A binder for this site on an Immunity protein 30 domain-containing protein from Pseudomonadota had to reconcile two kinds of chemistry. The largely helical surface offered nonpolar side chains to bury, but they lay among charged groups and exposed backbone, which are costly to take out of water without a polar partner.

The target sequence was: MIMDDRDVELWGRLKCAFRDYVVQRIDFVKNPSAISLIQKAFGVPEDRALAIELVSLYPNEDRIVFFRQLISMASYVNGFAEECRDLILDLPRDWVMGNIEFEIEKMLIDGGYEEYRCLLELCYKLDKNLMTTLARRALDSSDEDIKEAGEDFLYR

The starting design, an 87-residue minibinder, was: SSKPLTEKEIKELEEVLEKIAEDIIEAYKNGKLNDKKVKEIAQKYKSQYKSSDEAIAHSHEFLSAKFAEGGVKDAEKVIFRALLVLA

Structure prediction before any mutation:
């Protein structure tokens, strides 16, 4: 393949930016403020893709500091929900099992049908007993859509 | 950050990176590669690794090629985790 000078410069500029991004990612994550900045970025729609990418690069044991943000993203319908569920499932299982019920309760107090169904989906992948408990609780709801979600997951 | 590596520095860097890549690829092929193993391997060679912006960028390029050849899945994550230790 033969490239003219314009093509070489075009690729070179893109490569230079990519090399700088690789360096900046490392420098950023080593900064003491990095965790706080990433956590805040989940609250800014235009920053979420970058925040999630950075979280995915963290070693699984260190990623636990983003659990609340990941649960929040996994609790409603959005373009990042499935990736965030996968990131939760990659966390140390014993840690997740010890921490997820508190976060589920918080989301369900303020949430409706959408949050309930999303959390059932997450629990189904995480632990069948937890999913069953949540689904049986849904049967006691005054919201017919939440009851239906509970029924759907109990007979999966 | 703006200073290119000399030919000697590149050679020394690539000698260390080759050892890191070999250990990671071997662990991967044996089904033993995980975050702890990547950290262990990177720590093993950290004292031989001379970090700079240019070294980090070069290391990413070198390891990308090596892990593609070695069939290592999720190579970008593996490289980042190794460089986090080495840098």
């Amino acid at each position: 393949m033969i490239m003219d000078d314009r093509d070489v410069e075009l690729w070179g500029r893109l490569k230079c930016a990519f090399r700088d991004y690789v360096v900046q990612r490392i420098d950023f994550v080593k900064n003491p403020s990095a965790i706080s900045l990433i956590q805040k970025a989940f609250g800014v729609p235009e920053d979420r893709a970058l925040a999630i990418e950075l979280v995915s690069l963290y070693p699984n044991e260190d990623r636990i500091v983003f659990f609340r943000q990941l649960i929040s993203m996994a609790s409603y319908v959005n373009g990042f929900a499935e990736e965030c569920r996968d990131l939760i499932l990659d966390l140390p299982r014993d840690w997740v099992m010890g921490n997820i019920e508190f976060e589920i309760e918080k989301m369900l107090i303020d949430g409706g049908y959408e949050e309930y169904r999303c959390l059932l989906e997450l629990c189904y992948k995480l632990d069948k007993n937890l999913m069953t408990t949540l689904a049986r609780r849904a049967l006691d709801s005054s919201d017919e859509d939440i009851k239906e979600a509970g029924e759907d997951f109990l007979y999966r | 950050s703006s200073k290119p590596l000399t030919e000697k520095e590149i050679k020394e860097l690539e000698e260390v990176l080759e050892k890191i890549a070999e250990d990671i690829i071997e662990a991967y092929k044996n089904g033993k590669l995980n975050d702890k193993k990547v950290k262990e391997i990177a720590q093993k060679y950290k004292s031989q690794y001379k970090s700079s912006d240019e070294a980090i960028a070069h290391s990413h390029e070198f390891l990308s090629a090596k892990f593609a050849e070695g069939g290592v899945k999720d190579a970008e994550k593996v490289i980042f985790r190794a460089l986090l230790v080495l840098a």

Binder helix 3 lay against the target from Phe18 to Ile26, helix 4 reached from target Arg25 and Lys30 across to Leu57 and Pro59, and helix 2 met target Pro59 and Asn60. Nothing here was measured: the structures and all effects on binding came from a structure prediction model and are best read as informed guesses.

## Variant 1: R81Q

R81Q, in binder helix 4, was predicted to improve binding. Arg81 had hydrogen-bonded to the backbone of target Ser56, Leu57 and Tyr58 and rested on Pro59, but its positive charge lay near target Arg63. Gln81 kept only the Pro59 contact in this model. Elsewhere, binder Glu61 gained a salt bridge with target Lys15, and binder Lys77 settled against target Leu57. Relief of charge repulsion, together with these new contacts, probably outweighed the lost hydrogen bonds. This variant became the running best.

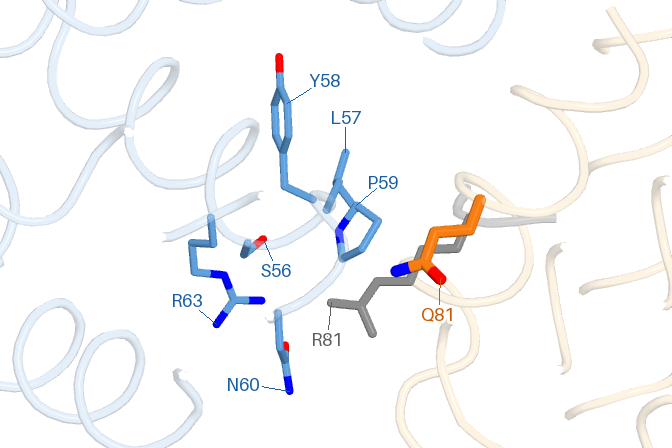
R81Q is shown with the old side chain in gray, the new one in orange, and target Ser56, Leu57, Tyr58, Pro59, Asn60 and Arg63 in blue. The close-ups each come from a single predicted structure, whose polar contacts are dashed; some don't hold up in repeat predictions, and the text doesn't count them.

## Variant 2: G71K

G71K left predicted affinity about the same. This binder loop position made no lasting contact with the target as either glycine or lysine, so the added charge had no partner across the interface. The running best kept Gly71.

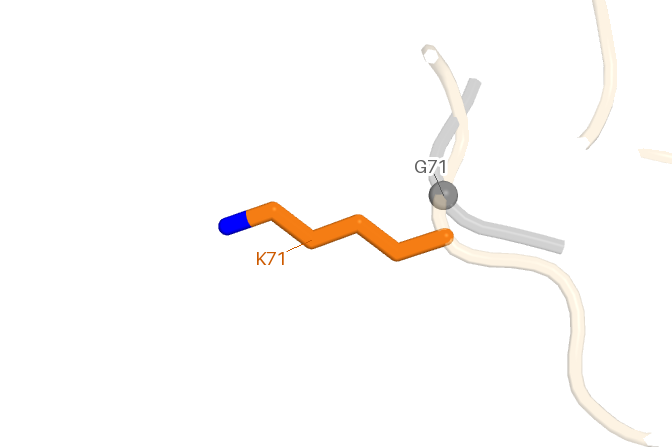
G71K is shown with no target residue near enough to draw.

## Variant 3: H58D

H58D, in binder helix 3, came out ahead in the prediction. His58 had only grazed target Arg19, whereas Asp58 formed a salt bridge with it. Binder Glu54 and Glu61 already paired with that arginine, but a guanidinium group can engage carboxylates on several sides, and the added attraction likely explained the gain. H58D joined R81Q in the running best.

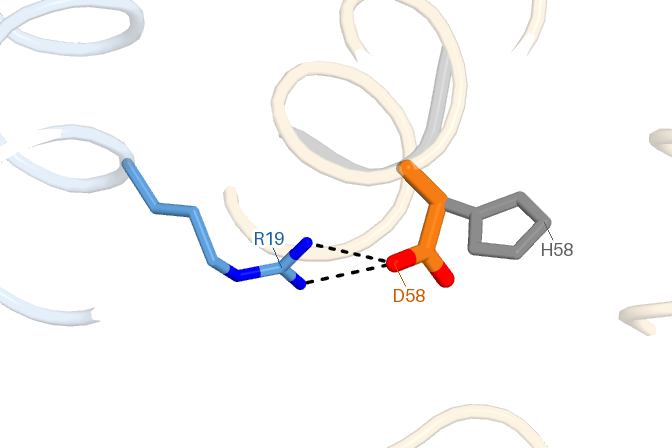
H58D is shown beside target Arg19.

## Variant 4: V38T

V38T was expected to have little effect on binding. Threonine resembles valine in shape but swaps a methyl for a hydroxyl, and neither residue engaged the target from this position in binder helix 2. The edit was not kept.

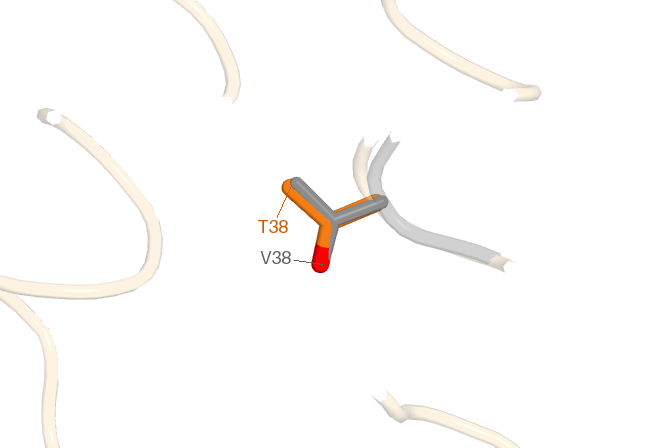
V38T is shown without target residues, none being close by.

## Variant 5: D58P

D58P was predicted to impair binding. Binder Pro58 merely brushed target Arg19, giving up the aspartate's salt bridge. The bridges from binder Glu54 to target Arg19 and from binder Glu61 to target Lys15 also disappeared, as did the packing of binder Asp53 against target Val23, although binder Ile56 gained contact with target Ile26. Proline lacks the amide hydrogen that a helix needs, so these wider losses suggested a disturbance of helix 3 on top of the missing charge. Asp58 stayed.

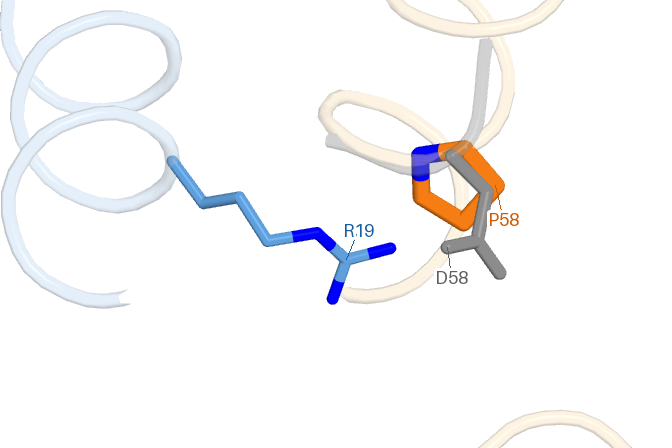
D58P is shown next to target Arg19.

## Variant 6: E54N

E54N came out level with the running best in the prediction. In binder helix 3, Glu54 had formed a salt bridge with target Arg19, which Asn54 hardly reached. With binder Asp58 and Glu61 still serving that arginine, this carboxylate was presumably dispensable. The running best retained Glu54.

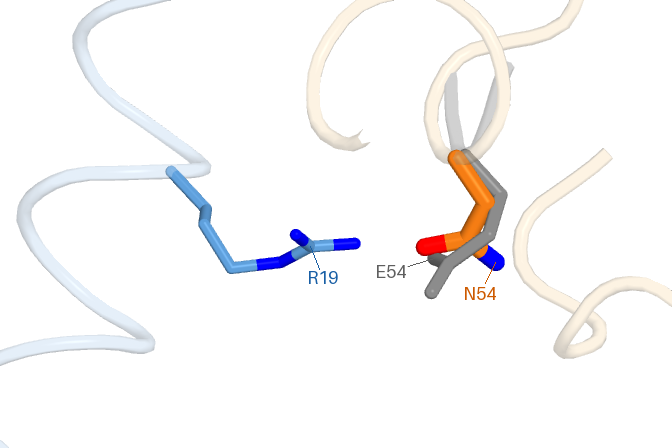
E54N is shown with target Arg19.

## Variant 7: S2N

S2N made no appreciable difference to predicted binding. It exchanged one small polar residue for another in the loop at the binder's amino terminus, where neither held on to the target. It was not carried forward.

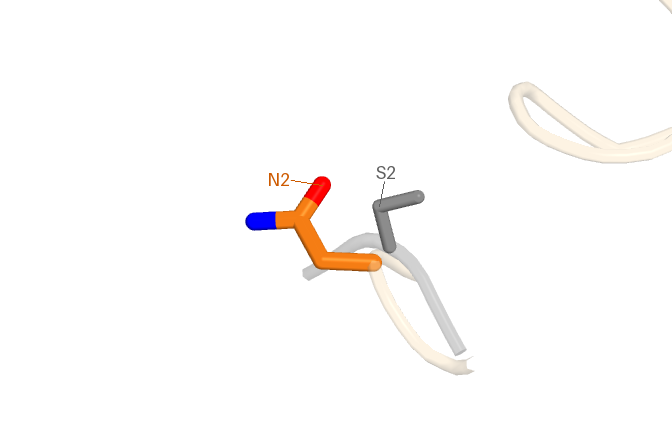
S2N is shown with no target residue within drawing range.

## Variant 8: K37I

K37I was expected neither to help nor to hurt. Replacing a charged side chain with a branched hydrocarbon is a substantial chemical change, but this position in binder helix 2 had no consistent target contact before or after. Lys37 remained.

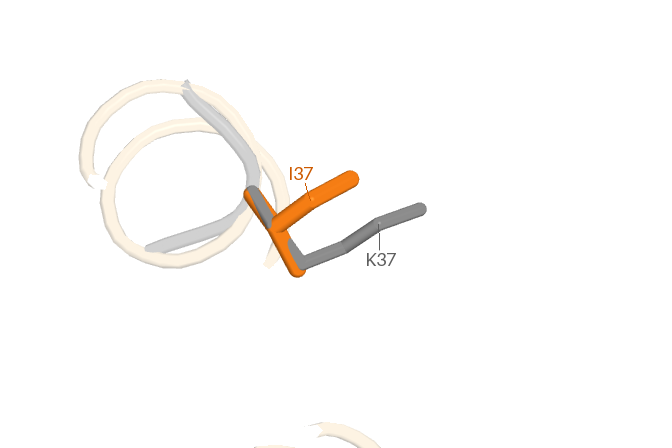
K37I is shown, too far from the target for any of its residues to appear.

## Variant 9: K11A

With K11A, predicted affinity was essentially unchanged. Neither residue reached the target from binder helix 1. A contact appeared elsewhere, between binder Lys77 and target Pro59, but it brought no evident benefit, and the running best stood.

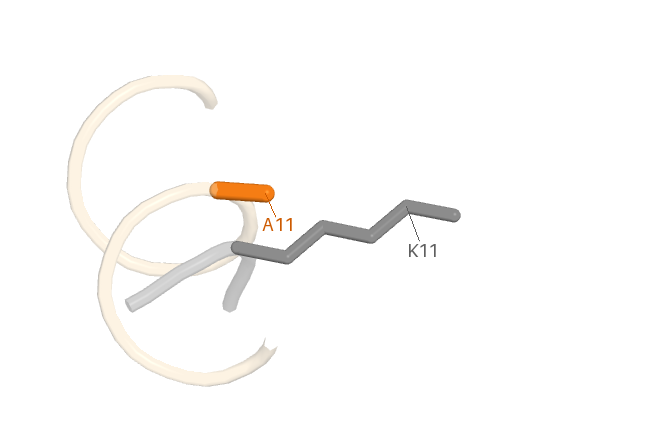
K11A is shown with no target residue nearby.

## Variant 10: E7K

E7K, also in binder helix 1, was predicted to be roughly neutral for binding. Binder Lys77 again picked up contact with target Pro59, while position 7 itself stayed out of the interface, which probably explained why even a charge reversal was tolerated. The edit was set aside.

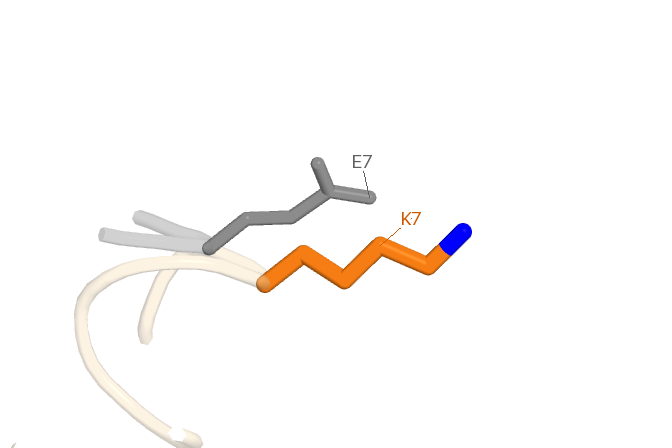
E7K is shown without any neighboring target residue.

## Variant 11: L84I

L84I, in binder helix 4, left modelled binding much as it was. Leu84 had lain against target Ile26, Val29 and Lys30, and isoleucine, which branches closer to the backbone, no longer touched Val29. Binder Leu83 gained contact with target Ile26, while binder Gln81 lost a hydrogen bond to the backbone of target Leu57 that it made in the running best. The nonpolar patch seemed to accommodate modest repacking. Leu84 was retained.

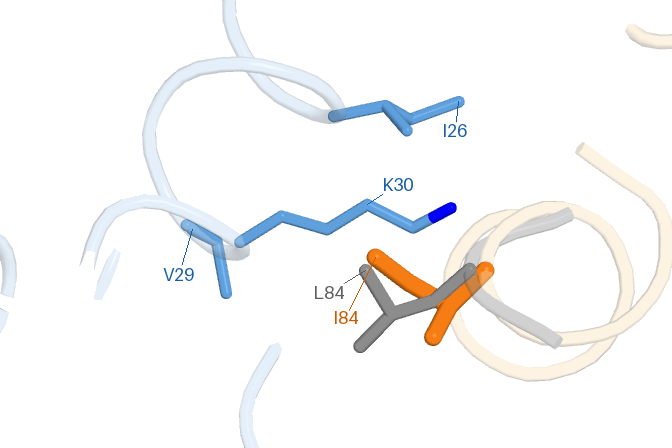
L84I is shown against target Ile26, Val29 and Lys30.

## Variant 12: E76F

E76F was predicted to diminish binding severely. Glu76, in binder helix 4, had formed a salt bridge with target Arg25, whereas Phe76 found no stable contact, and the binder shifted on the target. Binder Glu54 and Glu61 lost their bridges to target Arg19 and Lys15, respectively, and binder Lys77 came away from target Leu57. Losses on both helices suggested that the pairing with Arg25 helped hold the whole binder in register. The running best kept Glu76.

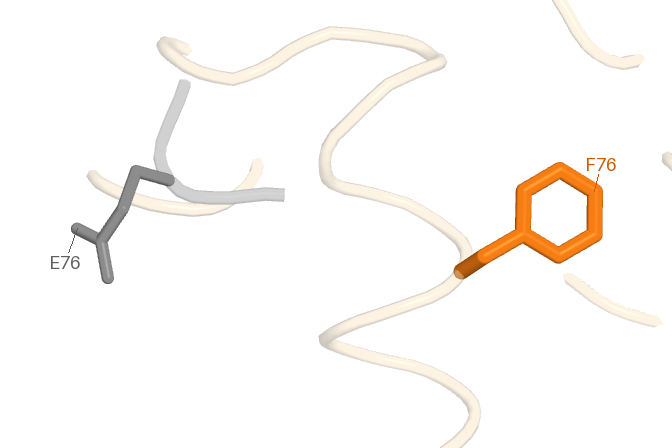
E76F is shown with the old binder laid onto the new pose and no target residue close enough to draw.

## Variant 13: D53H

D53H, in binder helix 3, produced no clear change in predicted affinity. Asp53 had touched target Val23 while sitting near the like charge of target Asp27. His53 preserved the packing and hydrogen-bonded to Asp27. The exchange looked favorable, and the contacts did not explain why it brought no gain. It was not adopted.

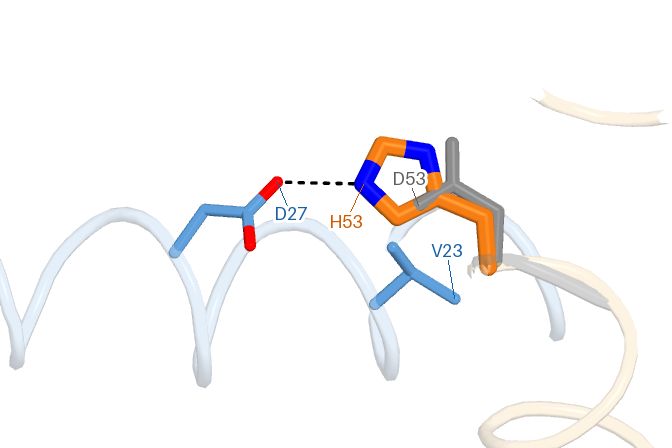
D53H is shown with target Val23 and Asp27.

## Variant 14: D35Q

Predicted affinity was lower with D35Q. In binder helix 2, Asp35 had rested on target Pro59 and hydrogen-bonded to the backbone of target Asn60. Gln35 touched both residues but lacked that bond. Binder Gln81 also lost its bond to the backbone of target Leu57, although binder Leu83 gained contact with target Ile26. A short carboxylate is well suited to accepting a backbone hydrogen bond at the start of a helix, where Asn60 sat, and the longer, neutral glutamine probably fitted less well. Asp35 stayed.

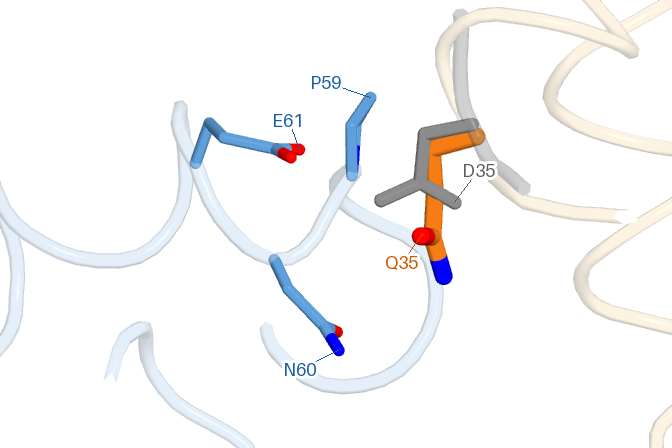
D35Q is shown beside the target's Pro59, Asn60 and Glu61.

## Variant 15: K77N

K77N, in binder helix 4, came out behind in the prediction. Lys77 had lain against target Leu57 and hydrogen-bonded to target Asn60, despite the nearby positive charge of target Arg63. Asn77 instead bonded to the backbone of target Ser56, Leu57 and Tyr58. Lysine's reach and nonpolar stem were apparently worth more than the new bonds and the relief of repulsion. As with binder Arg81, extensive bonding to this stretch of backbone did not mark the preferred residue. Lys77 was kept.

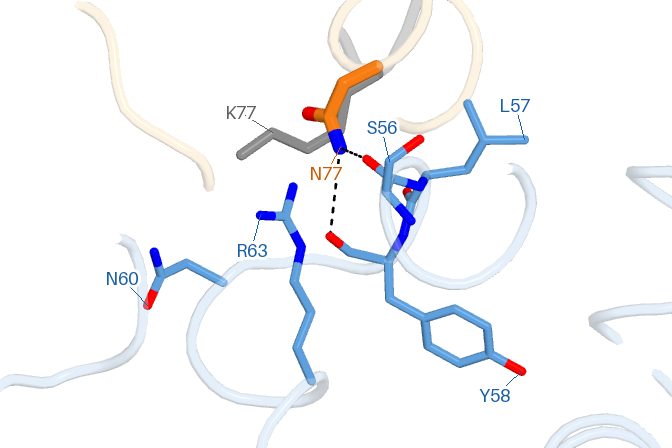
K77N is shown among target Ser56, Leu57, Tyr58, Asn60 and Arg63.

## Variant 16: F80Q

F80Q was predicted to bind about as well as the running best. Phe80, in binder helix 4, had nestled among target Arg25, Ile26, Val29 and Leu57. Gln80 gave up Val29, kept the others and added a hydrogen bond to Arg25. Binder Glu76 and Leu83 gained contact with target Leu57 and Ile26, respectively, while binder Leu84 lost touch with target Lys30. The polar bond and the repacking may have compensated for the missing ring. The edit was not carried forward.

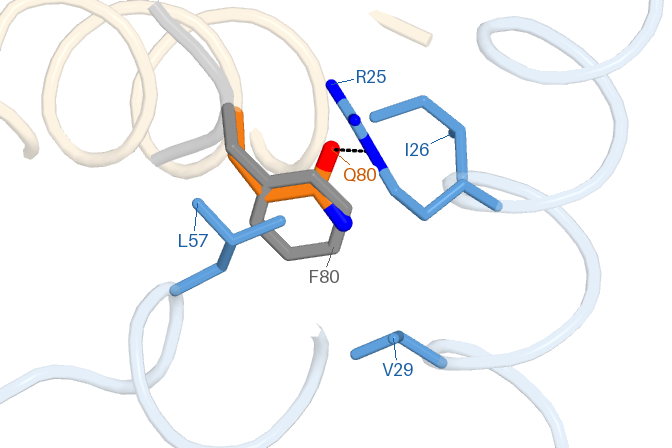
F80Q is shown with target Arg25, Ile26, Val29 and Leu57.

## The resulting design

The best design overall was R81Q/H58D, which came out far ahead of the start in the prediction and had a confidently modelled interface.

Its sequence was: SSKPLTEKEIKELEEVLEKIAEDIIEAYKNGKLNDKKVKEIAQKYKSQYKSSDEAIADSHEFLSAKFAEGGVKDAEKVIFQALLVLA

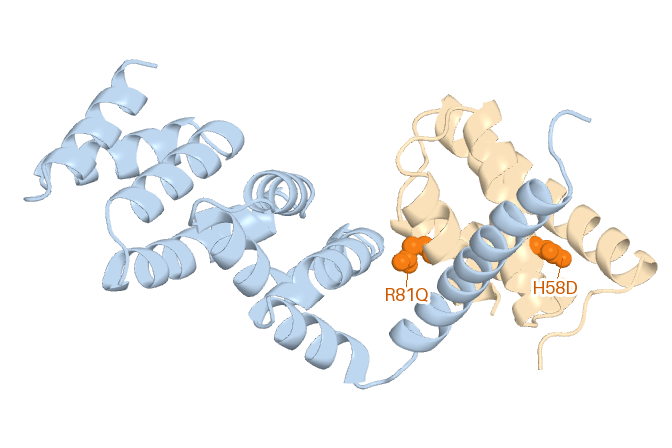
The final complex is shown with the target in pale blue, the binder in pale orange, and the side chains changed by R81Q/H58D as orange spheres.

The predictions favored a binder that met the target's positive charges with carboxylates. Binder Glu76 opposite target Arg25 appeared especially important, although only phenylalanine was tried in its place. Target Arg19 was well served by binder Asp58 and Glu61, the latter also reaching target Lys15, while binder Glu54 was replaceable by asparagine. Around target Leu57 to Asn60, the preferred binder residues were a short hydrogen-bond acceptor at 35, a long lysine at 77 and a neutral glutamine at 81. Binder Lys39 also paired with target Asp62 in the final model, but was never varied.

Between these polar contacts, binder Ile56, Ala57 and His60, likewise unvaried, covered target Phe18, Arg19, Val22 and Val23, and binder Phe80 and Leu84 covered the patch around target Ile26 and Val29. That patch accepted glutamine at 80 or isoleucine at 84, each of which preserved most of the packing. The predictions disfavored proline at binder position 58, phenylalanine at 76, arginine at 81 near target Arg63, and the amide replacements tried at 35 and 77. Edits away from the interface offered no predicted gain.